# Antibody variants against a bacterial cupin type-2 domain-containing protein

Target (residues written without a prefix): MKITRLNECEPTPVNMAGIKGVVKQVPIGKADGAPNFSIRVFTLEPGGHTPHHSHESEHLNYILEGSGVALEGDTEHAIRQGDYLLVKPHEVHQYRNTGDKPLVFMCMVPSAYE

Starting Fv (heavy chain H: and light chain L:, each numbered sequentially): VH: EVQLVESGGGLVQPGGSLRLSCAASGFTFSGYAMNWVRQAPGKGLEWVSWIEYSSRETYYADSVKGRFTISRDNAKNSLSLQMNSLRDEDTAVYYCARSQDHDYYNGLDVWGQGTTVTVSS VL: DIQMTQSPSSVSASVGDRVTITCRASQGIHNDLAWYQQKPGKAPKFLIYAASRLQSGVPSRFSGSGSGTDFTLTISSLQPEDFATYYCLQIGYPLQTFGGGTKVEIK

Backbone model:
């Protein structure tokens, strides 16, 4: 059994093209012996955003802190703390922090995706 | 089958212009960032340009900035490179390449076969 | 711009040899590094992403390691089809940069 908390996870800045102000943490993943699912936590600085992209695997998200928008293609949806999101397979999406506080969300994916 | 096919290469004089195209098929084009990469004869690979899915952001290598313009038409599944003020050193095979969509690892996972641009007087 | 220093520029090796190729970034890129194989007249083939993860369909004799600034591609037992030029690519920053390439030649 693994029991951990976010402040014990190494934060990794993500600075590549199409991404702004994103820090990734992986509390539970493939390396821990989780063969089917991985849990990642992303922190977006104010004005930060994830890539606008699609992928084969669904993503399950929960907004831990803050607010912003989720893009479904070009359609904006307001999101805030306590929201659950499903990103369907092949669905083009992006998260943006449109607020002035960190936007923090949990993202669960198949471990093969990680 | 995921496929990228470049076209529009040819012979052009220094100072001239050329427009390259890349036709995409077998994937949701509007969900991927796209790149141009070139390779001069007998030389290594050089990344040229990147464009975001909606064209809101673009990046260029310093060697081409101000002369080349990357663009895309998501309705037609096409990527373009407008090349102006061409120089001898722009002679290369030009590849269209898709940024990988795998957990923020934006490596170039799908490549076309390339189109040849020759700039000579 | 981040410079990628790839070494050696070429290596002569025999079938069955262990071959090691290195890339050094001029500043930290975490694990945002890819490796490519290119044969003459062909487009590059994607081998490794995230410094150490094998792309689907790539033989297990290929492996990658490193993080931060120093990265290594290893071919554990060179096969005839592995004679090619290998490139690293950094993608940790918006201006992507290839290494200069390493030509692996038959001895």
């Amino acid at each position: 059994m693994k029991i951990t908390r976010l402040n014990e996870c190494e934060p990794t800045p993500v600075n590549m093209a199409g991404i702004k102000g994103v820090v990734k943490q992986v509390p539970i993943g493939k390396a821990d012996g989780a063969p089917n699912f991985s849990i990642r936590v992303f922190t977006l600085e104010p004005g930060g955003h994830t890539p606008h992209h699609s992928h084969e695997s669904e993503h399950l998200n929960y907004i831990l802190e803050g607010s912003g928008v989720a893009l479904e293609g070009d359609t904006e949806h307001a999101i805030r703390q306590g929201d659950y999101l499903l990103v369907k397979p092949h669905e083009v999406h992006q998260y943006r922090n449109t607020g002035d506080k960190p936007l923090v969300f949990m993202c669960m994916v198949p471990s093969a995706y990680e | 089958e995921v496929q990228l096919v470049e076209s529009g290469g040819g012979l052009v004089q220094p100072g001239g212009s050329l427009r390259l195209s890349c036709a995409a098929s077998g994937f949701t084009f509007s969900g991927y960032a796209m790149n141009w990469v070139r390779q001069a004869p007998g030389k290594g690979l050089e990344w040229v340009s990147w464009i975001e899915y909606s064209s809101r952001e673009t990046y260029y290598a310093d060697s081409v900035k101000g002369r080349f313009t990357i663009s895309r038409d998501n309705a037609k599944n096409s990527l373009s490179l407008q090349m102006n003020s061409l120089r001898d050193e722009d002679t290369a095979v030009y590849y269209c390449a898709r940024s990988q969509d795998h957990d923020y690892y934006n490596g170039l996972d799908v490549w076309g076969q390339g189109t040849t641009v020759t700039v000579s007087s | 711009d981040i410079q990628m220093t790839q070494s050696p520029s070429s290596v002569s090796a025999s079938v069955g040899d262990r071959v090691t190729i290195t890339c050094r970034a001029s500043q930290g890129i975490h694990n945002d590094l890819a490796w490519y194989q290119q044969k003459p007249g062909k487009a590059p083939k994607f081998l490794i992403y995230a410094a150490s993860r094998l792309q689907s369909g790539v033989p297990s004799r290929f492996s990658g390691s490193g993080s931060g600034t120093d990265f290594t591609l290893t071919i554990s037992s060179l096969q005839p089809e592995d004679f090619a030029t290998y490139y690293c690519l950094q993608i940790g920053y918006p201006l992507q940069t290839f290494g200069g390439g390493t030509k692996v030649e038959i001895k």

All structures and binding changes here are computed predictions, not measurements.

## The CDR-H3 loop and its surroundings

H:Y104 rests against I19, F42, T50 and P51. Would H:Y104→I make a stronger or weaker binder?

Neither; predicted binding is comparable. Isoleucine keeps I19 and F42 and trades T50 and P51 for V14 and M16, so one set of hydrophobic contacts probably replaces another. The starting design remains the reference, the best so far, on which each step builds.

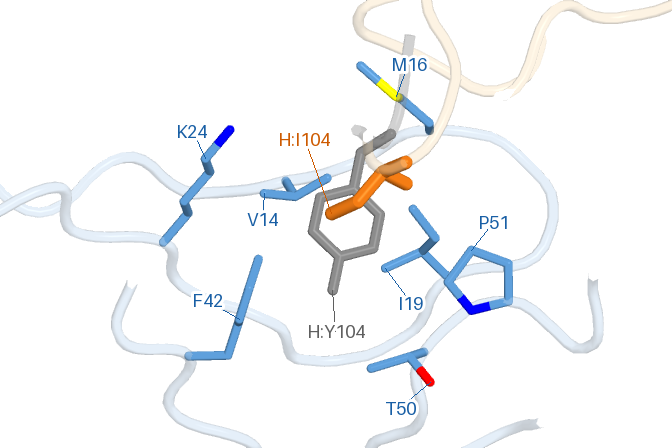
H:Y104→I, with the old side chain gray, the new one orange, and target residues including V14, M16, I19 and F42 blue. Here and below, any dashes link polar atoms that lie close in one sampled model; a bond that most other predictions lack is treated as absent in the text.

H:D103 forms salt bridges with K24 and R40 and touches Y113. Does H:D103→G reduce binding?

No, modelled binding holds, and the reference stays. The salt bridges vanish, but glycine's backbone hydrogen-bonds to K24 and Y113, which may compensate.

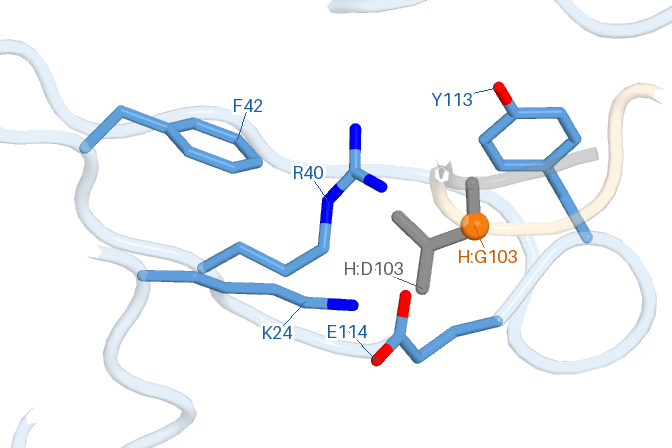
H:D103→G beside K24, R40 and Y113.

H:W50 lies against A17 and G18, H:D101 hydrogen-bonds to H53 and the S54 and H55 backbone, and L:R53 bonds to E114's backbone. Which way does affinity move with H:W50→L + H:D101→W + L:R53→F?

Sharply downward, in the prediction, so the mutations are dropped. The variant cannot be placed reliably on the target, leaving no contacts to explain the loss.

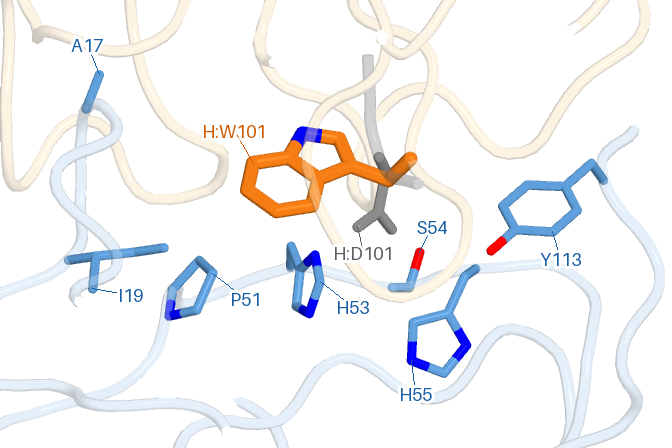
H:D101→W near H53, S54 and H55.

H:R56, in CDR-H2, only grazes H52, L71 and Q94. Would you agree that H:R56→T binds better than the reference?

Disagree; it is predicted to be about equal and is not kept. Threonine makes no lasting contact, suggesting that this peripheral position contributes little.

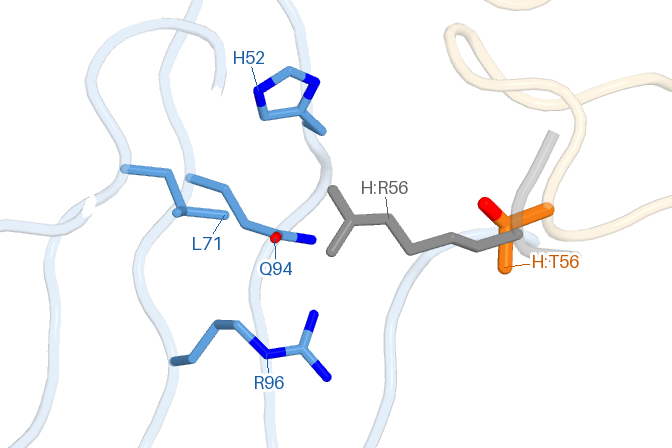
H:R56→T near H52, L71, Q94 and R96.

H:D101 makes its polar contacts along H53, S54 and H55. Would you call H:D101→Y stronger or weaker?

Much stronger, as modelled, and it becomes the reference. Tyrosine nestles among M16, A17, I19, P51 and H53 and hydrogen-bonds to A17's backbone, while its own backbone bonds to H53. Elsewhere, H:E52 gains a salt bridge with R96, and H:Y32 a hydrogen bond to S54. The ring probably fills a largely nonpolar patch that aspartate leaves uncovered.

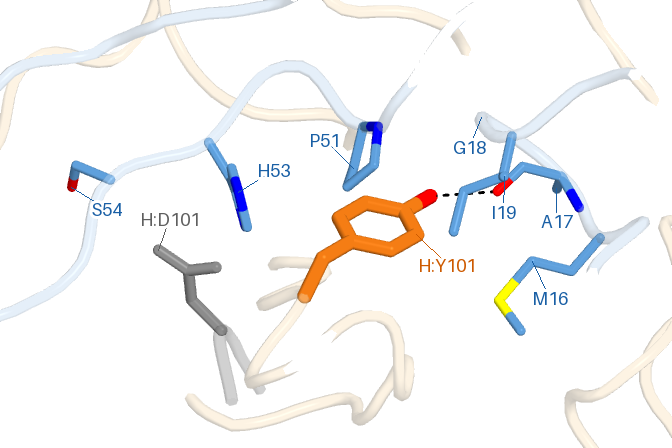
H:D101→Y among M16, A17, I19, P51 and H53.

H:E52 now pairs with R96, H:Q100 brushes H53 and S54, and H:Y104 covers I19, V22, F42, T50 and P51. Does H:E52→L + H:Q100→R + H:Y104→H reduce binding?

Yes, predicted binding falls greatly, and the reference stands. No trustworthy bound structure emerges. Removing a salt bridge and putting a more polar ring against hydrophobic residues are plausible costs, but cannot be separated.

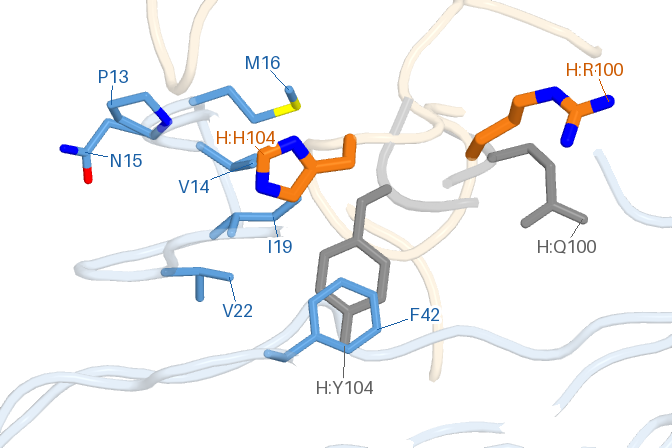
H:Y104→H and H:Q100→R overlaid on the reference pose, with M16, I19, V22 and F42.

## The target surface around I19 and P51

H:Y101 and H:Y104 both touch I19 and P51, the former also reaching A17 and the latter F42. Where does affinity go with H:Y101→L + H:Y104→M?

Computed affinity goes down, so both tyrosines stay. Leucine meets only H53 and the S54 backbone, and methionine only P51. These side chains apparently cover the hydrophobic surface less well than the two rings.

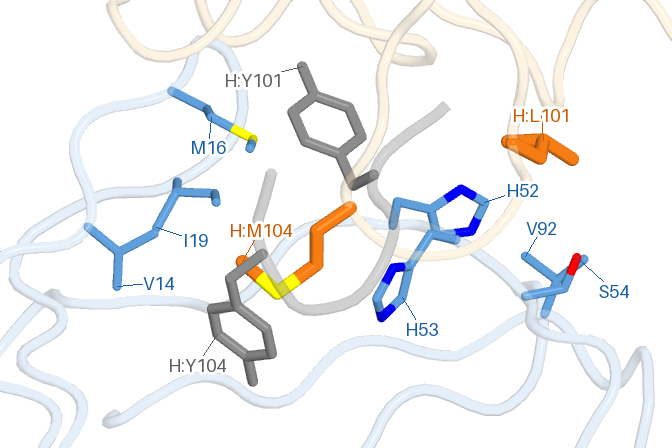
H:Y101→L and H:Y104→M with M16, I19, H53 and S54.

H:D103 pairs with K24 and R40, while H:Y104 sits on the patch around F42. Suppose H:D103→I + H:Y104→A is claimed to beat the reference: do you agree?

Disagree; it is predicted to bind far worse and is set aside. Its placement is too uncertain to read contacts from. Each position tolerates a different single mutation in the starting design, so the cost may lie in alanine's small size, or in losing charge pairing and packing together.

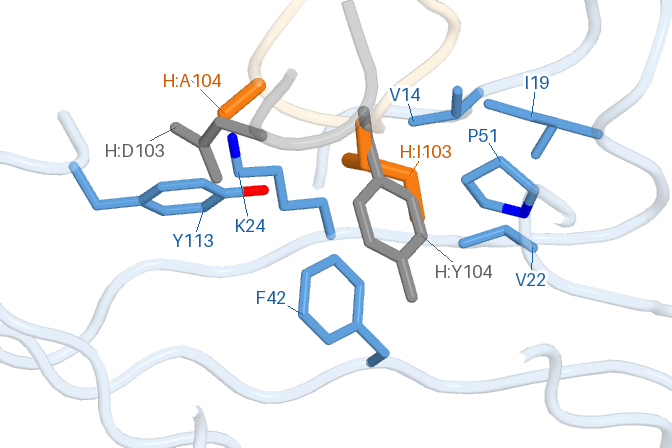
H:D103→I and H:Y104→A overlaid on the reference pose, with I19, K24, F42 and Y113.

H:Y101 combines ring packing with a hydrogen bond to A17's backbone. Is H:Y101→F a stronger or weaker binder?

Weaker, by prediction, so tyrosine stays. Phenylalanine retains M16, I19, P51 and H53 but loses both the bond and the packing with A17. Only the hydroxyl differs, which suggests that it anchors the ring to that loop.

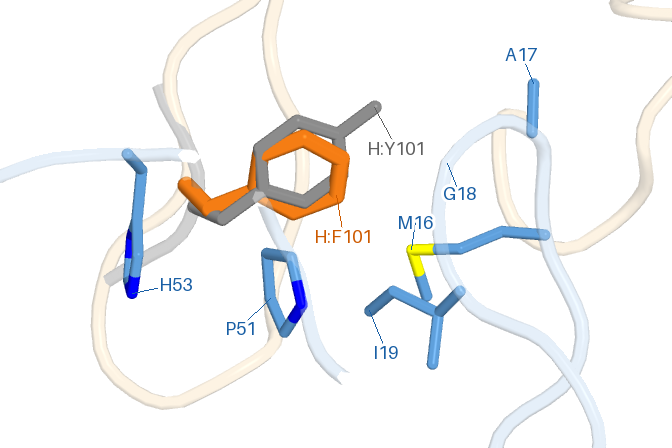
H:Y101→F among M16, A17, I19 and P51.

H:Q100 skims H53 and S54, H:H102 leans on Y113 and bonds to its backbone, and H:Y104 covers the F42 patch. Does H:Q100→L + H:H102→F + H:Y104→I reduce binding?

Yes, modelled binding drops, and the reference is unchanged. Leucine finds no steady partner, phenylalanine touches H55 and Y113 without the hydrogen bond, and isoleucine reaches only V14 and M16. The H:E52 salt bridge also goes. Any of these losses could contribute.

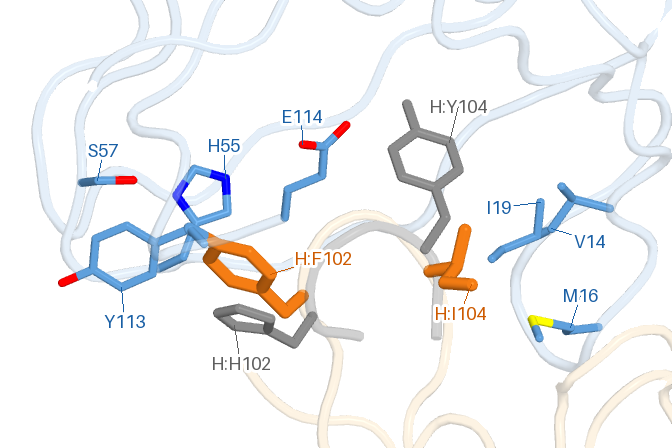
H:H102→F and H:Y104→I with V14, M16, H55 and Y113.

## The rim and the flanks of CDR-H3

H:Y32 hydrogen-bonds to S54, H:E52 pairs with R96, and L:L95 has no regular target contact. Is it fair to claim that H:Y32→G + H:E52→D + L:L95→T binds better?

Yes, it is predicted to bind better and becomes the reference. Glycine just brushes H52, and neither aspartate nor threonine holds a target contact. The contacts do not explain the gain.

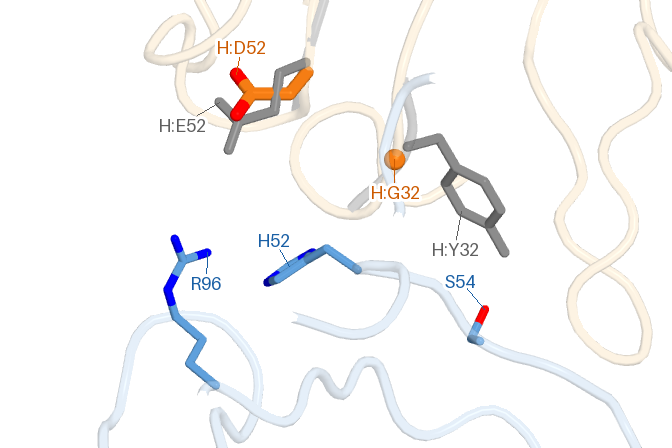
H:Y32→G and H:E52→D near H52, S54 and R96.

H:G32 lightly touches H52, as L:D32 does M16. Would H:G32→Y + L:D32→Q give a stronger or weaker binder?

Stronger, as computed, and both mutations carry forward. The restored tyrosine bonds to S54 again. Glutamine lies against M16 and hydrogen-bonds to P13's backbone, and L:I91 also gains contact with M16. A neutral amide may suit this nonpolar neighbourhood better than a carboxylate, though neither mutation is tested alone.

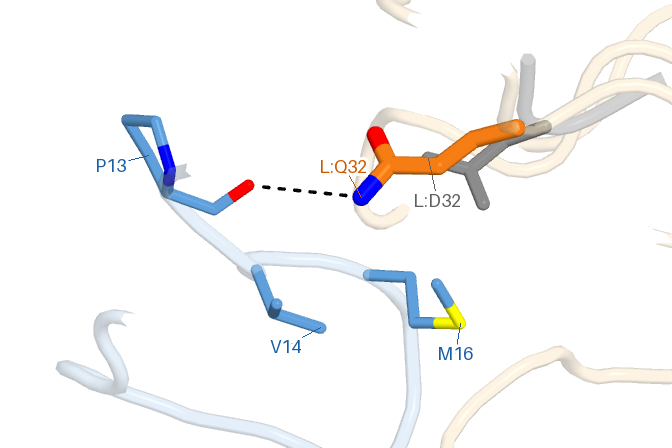
L:D32→Q beside P13, V14 and M16.

H:G31 bonds to H52 through its backbone, H:D103 bridges to K24 and R40, and H:N106 grazes M16. In which direction does H:G31→S + H:D103→Y + H:N106→E move affinity?

Downward, in the model, so none is kept. Serine preserves the backbone bond, and glutamate has no stable partner. Tyrosine gives up the salt bridges and lies against H55, S57, H59 and Y113, while H:Y101 loses its packing with M16, A17 and I19. The new contacts may come at the cost of pulling CDR-H3 off that patch.

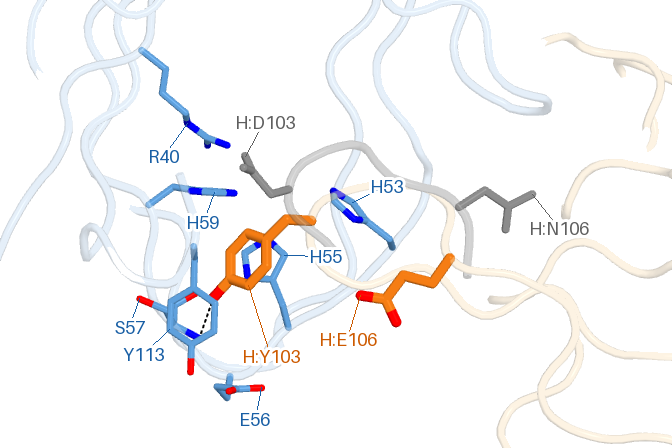
H:D103→Y and H:N106→E with R40, H55, S57, H59 and Y113.

H:Q100 makes only glancing contact with H53 and S54. Would you agree that H:Q100→N improves on the reference?

Agree; predicted binding improves, making this the reference. Asparagine has no persistent target contact, so any benefit is probably indirect, perhaps through the loop's shape.

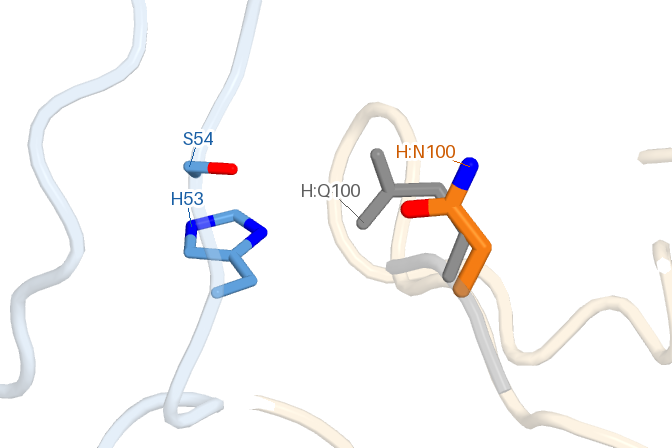
H:Q100→N near H53 and S54.

## The whole interface

The best design carries H:E52→D + H:Q100→N + H:D101→Y + L:D32→Q + L:L95→T and is predicted to bind far better than the start.

Its sequence: VH: EVQLVESGGGLVQPGGSLRLSCAASGFTFSGYAMNWVRQAPGKGLEWVSWIDYSSRETYYADSVKGRFTISRDNAKNSLSLQMNSLRDEDTAVYYCARSNYHDYYNGLDVWGQGTTVTVSS VL: DIQMTQSPSSVSASVGDRVTITCRASQGIHNQLAWYQQKPGKAPKFLIYAASRLQSGVPSRFSGSGSGTDFTLTISSLQPEDFATYYCLQIGYPTQTFGGGTKVEIK

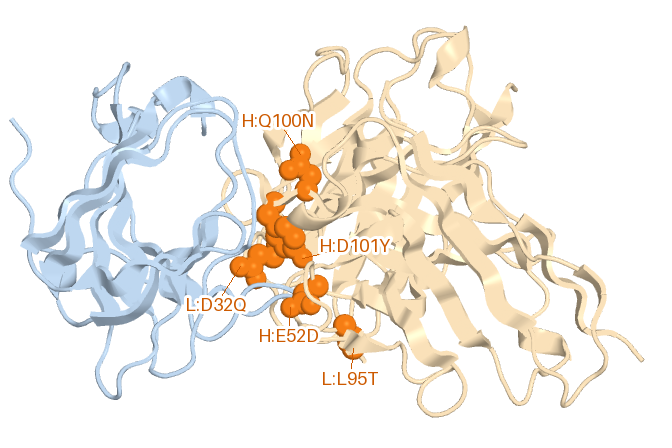
The final complex, with the target pale blue, the binder pale orange, and side chains that differ from the start as orange spheres.

Above all, the predictions favor tyrosine at H:101, with its ring against M16, I19, P51 and H53 and its hydroxyl at A17's backbone. Beside it, they favor a large hydrophobic residue at H:104, over I19 and F42. Isoleucine matches tyrosine there in the starting design, but every combination that replaces H:Y104 fares worse.

Around this core, the best model has H:W50 against A17 and G18, H:H102 bonded to Y113, and neutral L:Q32 at P13 and M16. H:D103 pairs with K24 and R40, although glycine is tolerated there in the starting design. The shorter amide is preferred at H:100, and the salt bridge from H:52 appears dispensable.

The predictions argue against removing the H:Y101 hydroxyl, replacing both core tyrosines with nonaromatic residues, or adding outlying contacts at the expense of the hydrophobic core.